User: The target is a GON domain-containing protein from a Thermoprotei archaeon.

Target sequence: MTLENQDDKLAGVCGLYCGNCIIYRIYHDNFTKAAEVLAKAFGIASEEIKCYGCRSSDSKSWSKDCYFKKCAEKRGIDFCYKCEKYPCPQLLEFANAAEHRKVIFENNQRIREVGLRKWLEEQDKKWRCPVCKGKVSFYNVRCPHCGNTLKI

Starting binder: NLSRKEKLKLMAEKFVETADELKEDTGAGIETEKQQDRMFDFLTERFADKLSPEERKLLKKFFKEILKNR

This is the structural model for those sequences.
Amino acid sequence: MTLENQDDKLAGVCGLYCGNCIIYRIYHDNFTKAAEVLAKAFGIASEEIKCYGCRSSDSKSWSKDCYFKKCAEKRGIDFCYKCEKYPCPQLLEFANAAEHRKVIFENNQRIREVGLRKWLEEQDKKWRCPVCKGKVSFYNVRCPHCGNTLKI
Amino acid sequence: NLSRKEKLKLMAEKFVETADELKEDTGAGIETEKQQDRMFDFLTERFADKLSPEERKLLKKFFKEILKNR
């Protein structure tokens, strides 16, 4: 747990936090039944339900085709908010396409204000069960580690 | 042989089953309207280029109807 909150790779180029991503949690917490269930639903092999974080260059990672990762690399920047075109139309469209992405701009603003390391500490504390301190995803209503009902 | 509407209803049924099984292993849930919206967005993300906006809306309607009626 402590090592996870110190990994700069948990901060996506776009401002998403990998630590509360359901795919990241499934892979890194070894929820193999959930991986099989999702793979069946998506029509893919269960081995494809894996993620090394949004900054990984691994061709097997869930993040392998991320436009923003490729764009940032091409521009020589490590965060979209450092681009002179921020917030660009592509990022706006991406952020509005799903509820868990709507915090992208808030996250980037906070990273600017307090720095990456402090923001990662804040996110790590935010996305843990208050009882057992186990990591939880954006979608959790119950802690899978201890069963505690999570506040919505 | 199945109409597009019938295919969307079957897809919604599969998504409800998927959500229930995800809850058992991971604690992800769909107990409130907001949680249902979040899970629906997640499950449909990989199908964004295969569903028109109208089809996505109808699929979501079926998804929520199934949850309401059980």

All outcomes here are predicted from modeled target–binder complexes, and neither they nor the structures are measured.

What does Gly27→Leu/Phe47→Glu do to the binder?

Reply: It is predicted to destabilize the complex severely. Loop residue Gly27 pairs its backbone with the target's Val141 and Arg142. Leucine instead bonds to Asn140 and lies against the target's Ile26, Phe31, Ala34 and Pro144, suggesting a displaced loop. Glu47 also loses Phe47's contact with the target's Phe42, so either substitution could be responsible.

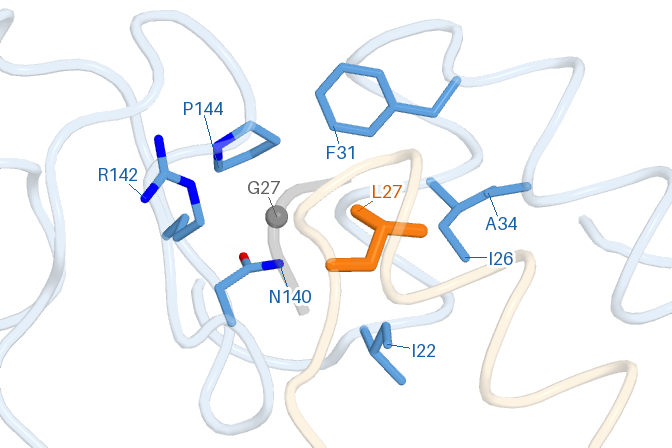
Gly27→Leu near the target's Phe31, Asn140 and Pro144, with the old side chain gray, the new orange and target residues blue. Each close-up shows one of several predicted models, with close polar atoms joined by dashes; the text counts only contacts that most of the models share.

User: And Gly27→Glu/Gln35→Leu?

Reply: The binder is predicted to bind far worse, with no reliable placement on the target. In the baseline, Gly27 makes its backbone bonds and Gln35, in helix 2, touches the target's Val141 and Ile152. What replaces those contacts is unknown.

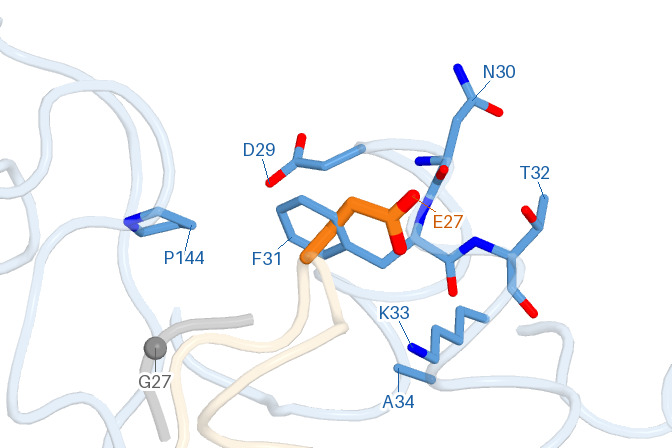
Gly27→Glu, overlaid on the earlier pose, near the target's Phe31, Lys33 and Pro144.

User: What about Met39→Tyr?

Reply: It is predicted to be damaging. Both side chains only graze the target's Tyr139 from helix 2. Nearby contacts rearrange, and the binder's Phe42 loses the target's Ile23, so the bulkier ring may unsettle its neighbors.

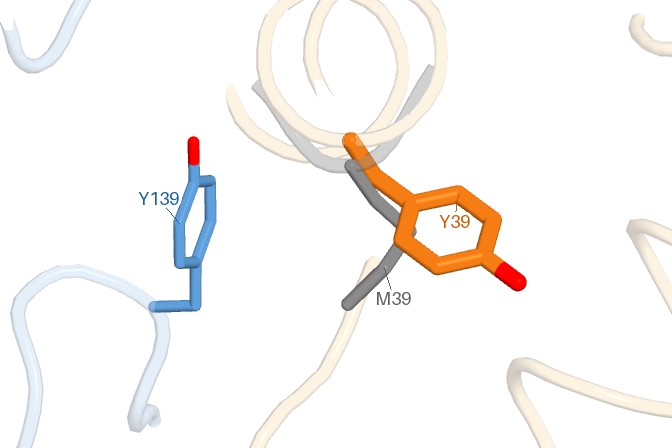
Met39→Tyr beside the target's Tyr139.

User: How does Thr18→Met/Glu21→Val fare?

Reply: The pair is predicted to be tolerated, without gain. Both helix 1 positions keep their target partners, Val37 and Ala41 for 18 and Val37 for 21. Methionine also reaches Lys40 and valine Lys33, but the extra nonpolar contact brings no evident benefit.

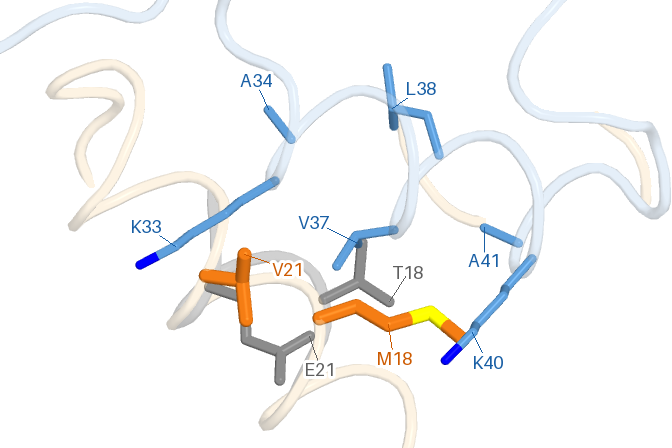
Thr18→Met/Glu21→Val along the target's Lys33, Val37, Lys40 and Ala41.

User: And Glu21→Arg/Phe42→His?

Reply: A large destabilization is predicted. Arg21 still touches the target's Val37. The binder's Phe42, in helix 2, nestles among the target's Ile22, Ile23, Leu38 and Tyr139, whereas histidine keeps only Ile22 and Tyr139. A smaller, polar ring probably suits this greasy pocket poorly, though the charge reversal at 21 may contribute.

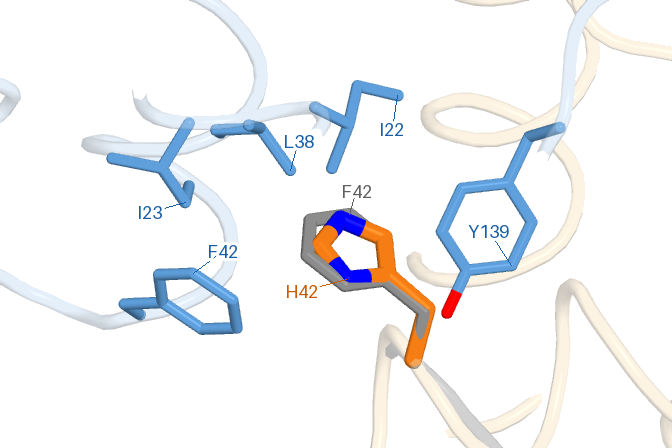
Phe42→His among the target's Ile22, Ile23, Leu38 and Tyr139.

User: What happens with Ala28→Ile/Phe47→Val?

Reply: The design is predicted to bind worse. In the loop, Ile28 touches the target's Tyr139 as alanine does. Val47 loses hold of the target's Phe42, and the binder's Asp25 slips from Phe31, Lys33's backbone and Ala34. The contacts don't single out a cause.

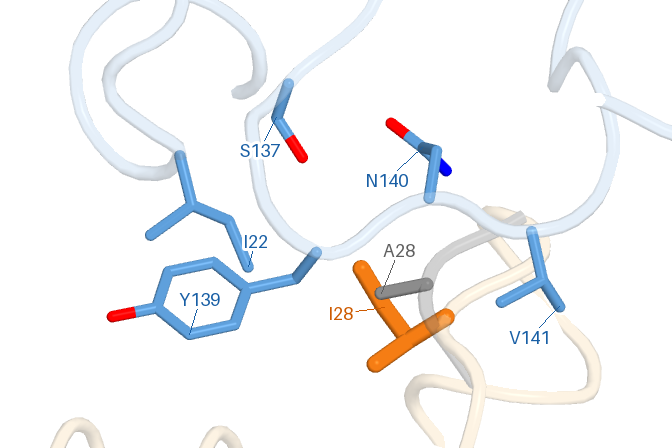
Ala28→Ile near the target's Ile22, Tyr139 and Asn140.

User: What does Thr26→Ile do?

Reply: It is predicted to stabilize the complex, and becomes the baseline. At the end of helix 1, threonine touches the target's Phe31 and bonds through its backbone to Asn140. Isoleucine keeps both and adds the target's Ile22, Ile26, Ala34 and Pro144. Filling this hydrophobic hollow likely outweighs the contacts that the binder's Asp25 gives up.

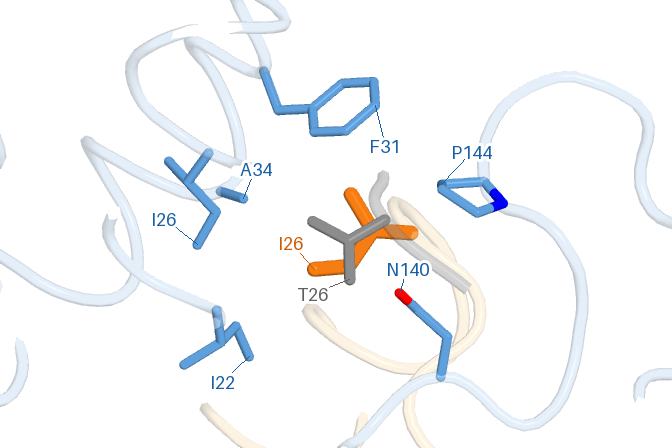
Thr26→Ile among the target's Ile22, Ile26, Phe31, Ala34 and Pro144.

User: And Thr18→Ala/Arg38→Asn?

Reply: This pair is predicted to be advantageous and joins Ile26 in the baseline. Ala18 only brushes the target's Val37 and Ala41, while Asn38, in helix 2, retains arginine's partners Glu99, Phe138 and Tyr139. The binder's Phe15 now reaches Ala41, Glu17 forms a salt bridge with Lys40, and Lys34 leans on Glu99, though Lys14 loses its bond to Lys40's backbone. Smaller side chains may let the helices settle differently, but neither substitution can be credited alone.

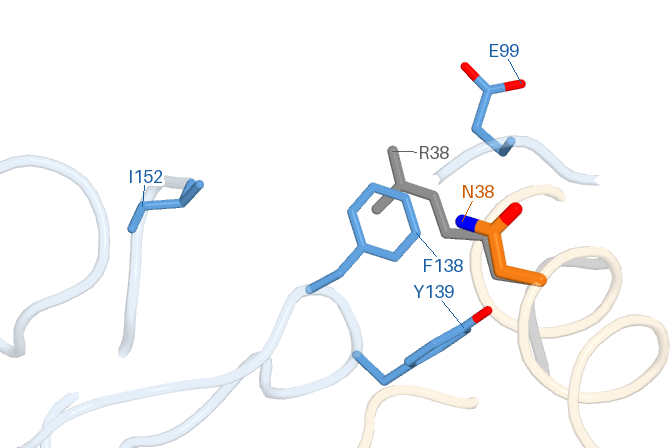
Arg38→Asn beside the target's Glu99, Phe138 and Tyr139.

User: What about Lys34→Arg?

Reply: Predicted binding is essentially unchanged. From helix 2, lysine forms a salt bridge with the target's Glu99, which arginine hardly reaches. That bridge seems dispensable.

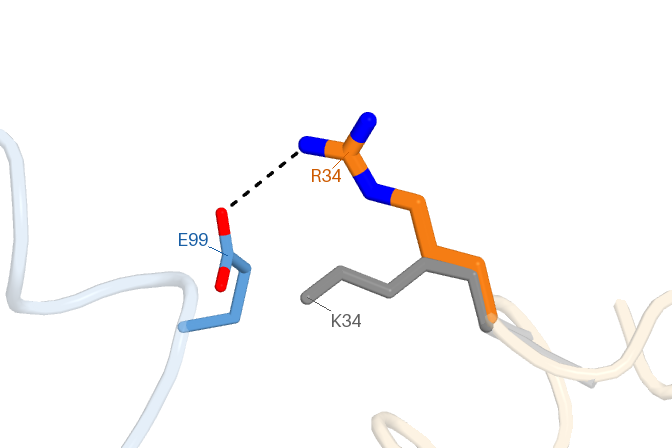
Lys34→Arg near the target's Glu99.

User: And Leu43→Pro?

Reply: It is predicted to be severely damaging, leaving no dependable binding arrangement. Leu43 only skims the target's Leu38 and Phe42, but it sits in helix 2 beside the binder's Phe42. Proline lacks a backbone amide hydrogen and probably distorts that helix.

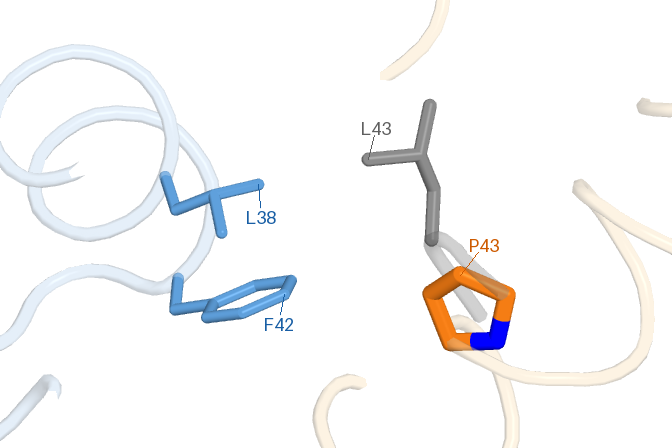
Leu43→Pro, overlaid on the earlier pose, near the target's Leu38 and Phe42.

User: How does Ala28→Val/Phe47→Leu compare?

Reply: It is predicted to be tolerated, and the baseline stays. Valine rests more fully on the target's Tyr139 than alanine, while Leu47 loses the target's Phe42. Either these effects offset each other or neither matters much.

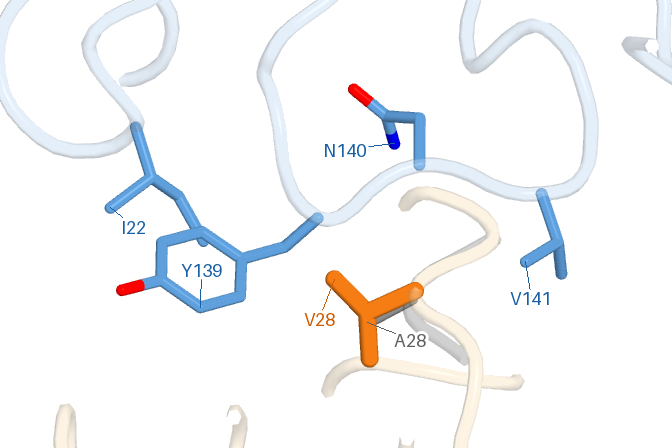
Ala28→Val beside the target's Tyr139, Asn140 and Val141.

User: What does Asp25→Tyr do?

Reply: The complex is predicted to be strongly destabilized. Asp25, in helix 1, touches the target's Lys33 and bonds to Ala34's backbone. Tyrosine instead occupies the hollow around Phe31 and Pro144, and the binder's Ile26 takes up the backbone bonds to Val141 and Arg142. The segment apparently slips by one residue, displacing a well-fitted anchor.

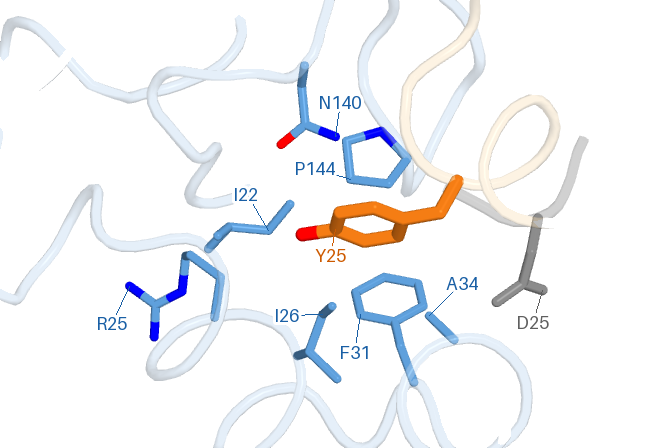
Asp25→Tyr among the target's Ile22, Ile26, Phe31 and Pro144.

User: And Lys34→Leu/Asp41→Asn?

Reply: The predicted effect is neutral. Leu34 loses the salt bridge to the target's Glu99, and Asn41 loses aspartate's faint contact with Ala97, Ala98 and Glu99. This side of helix 2 appears to contribute little.

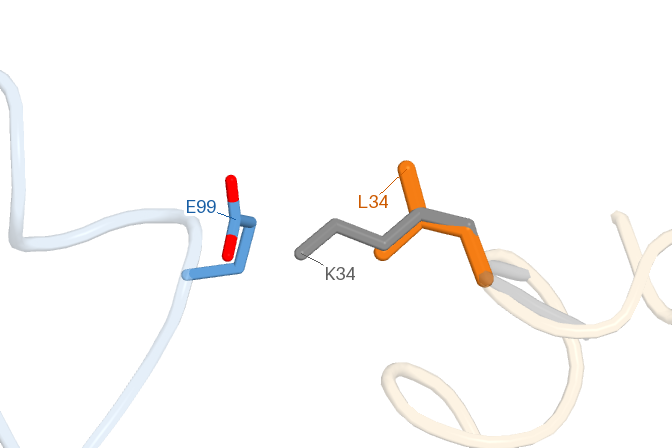
Lys34→Leu near the target's Glu99.

User: What about Asp25→Glu/Lys34→Arg?

Reply: It is predicted to bind about as well as the baseline. Glu25 stays on the target's Lys33 but loses the bond to Ala34, and Arg34 leaves Glu99. Unlike tyrosine, glutamate remains outside the hydrophobic hollow, which may explain the tolerance.

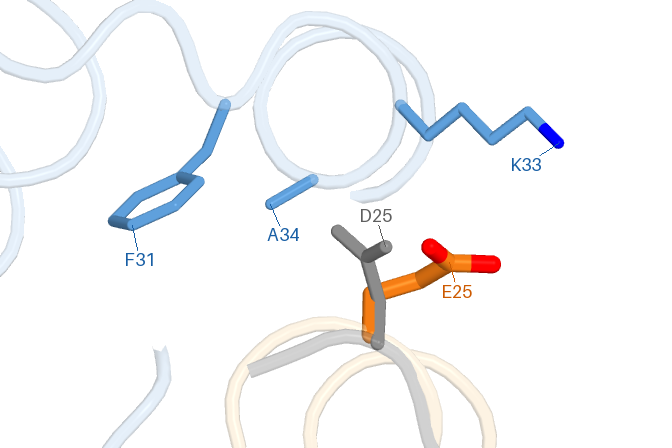
Asp25→Glu beside the target's Phe31, Lys33 and Ala34.

User: And Gly27→Leu alone?

Reply: It is predicted to bind worse. Leucine keeps the backbone bond to the target's Val141 but trades the one to Arg142 for packing against Arg142 and Pro144. The binder's Ile26 loses Ala34 and Pro144, suggesting that a side chain at 27 crowds the loop.

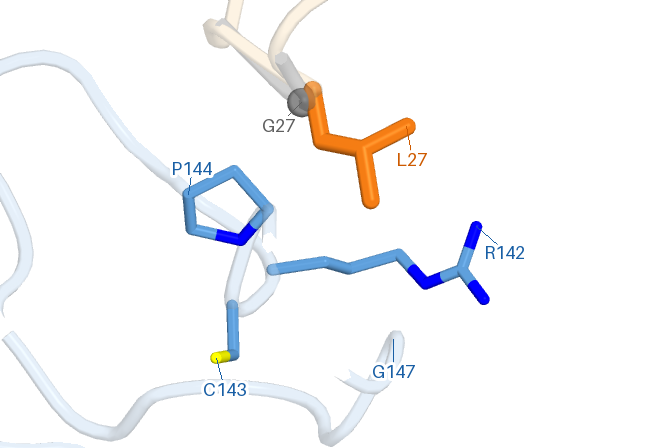
Gly27→Leu beside the target's Arg142 and Pro144.

User: What happens with Lys14→Arg/Glu45→Asn?

Reply: Both together are predicted to be tolerated, with no improvement. In helix 1, Arg14 touches the target's Ala41 and bonds to its backbone, just as lysine does. In helix 2, Asn45 gives up the salt bridge to the target's Arg101, apparently at little cost.

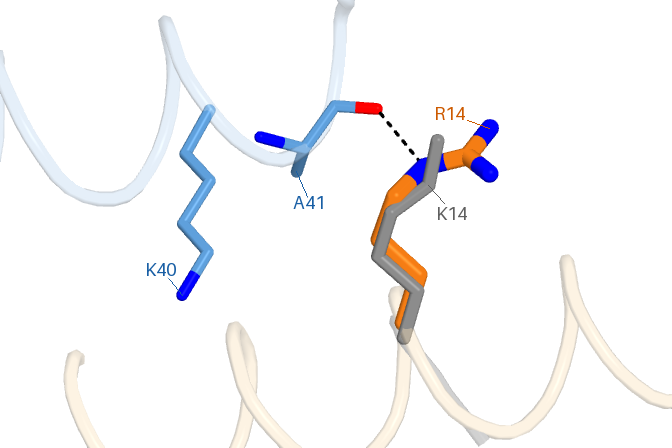
Lys14→Arg beside the target's Lys40 and Ala41.

User: And Ala28→Ile alone?

Reply: No appreciable change is predicted. Isoleucine turns alanine's glancing contacts into packing on the target's Ile22, Tyr139 and Asn140, but the binder's Ile26 loses Ile22, perhaps an even trade. This hints that Val47 drove the earlier loss with Ala28→Ile/Phe47→Val, although the baseline differs.

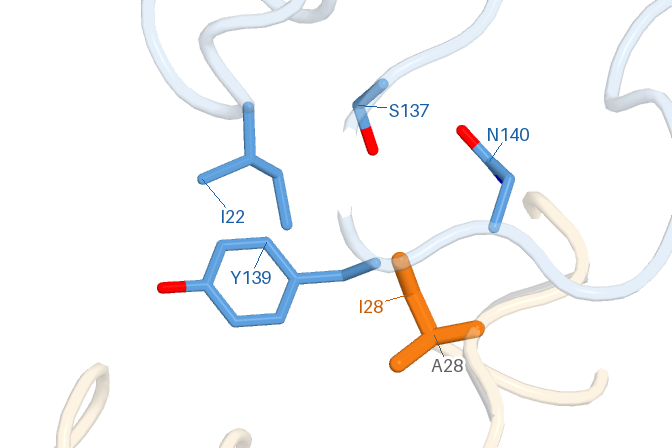
Ala28→Ile against the target's Ile22, Tyr139 and Asn140.

User: Which design comes out best, and what does this target want?

Reply: The best carries Thr18→Ala/Thr26→Ile/Arg38→Asn. It is predicted to bind better than the start, with a confidently modeled interface.

Final binder: NLSRKEKLKLMAEKFVEAADELKEDIGAGIETEKQQDNMFDFLTERFADKLSPEERKLLKKFFKEILKNR

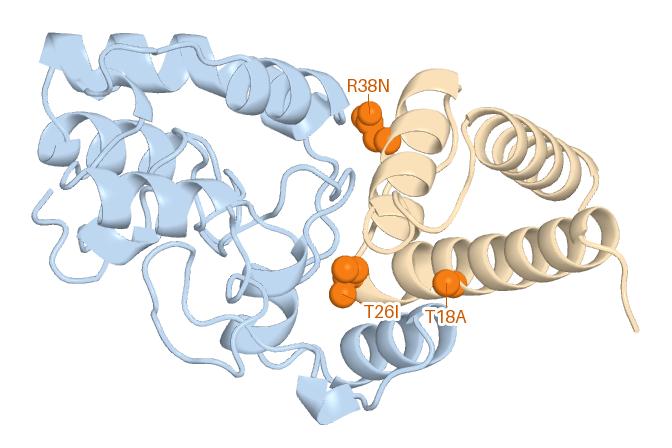
The final complex, with the target pale blue, the binder pale orange and the changed side chains as orange spheres.

The predictions favor hydrophobic anchors around a closely fitted loop. Binder position 26 suits isoleucine, filling the hollow lined by the target's Ile22, Ile26, Phe31, Ala34 and Pro144. Position 42 appears to suit phenylalanine, against Ile22, Ile23, Leu38 and Tyr139. Glycine is favored at 27, where the backbone pairs with Val141 and Arg142, while the binder's Gly29 pairs with Tyr139. Position 25 accepts either acidic residue, and Ala18 and Asn38 are favored as a pair.

The salt bridges from binder positions 34 and 45 look optional, and extra nonpolar bulk at 18, 21 or 28 shows no predicted gain. The predictions argue against a bulky side chain at 27, tyrosine at 25 or 39, and proline at 43 in helix 2.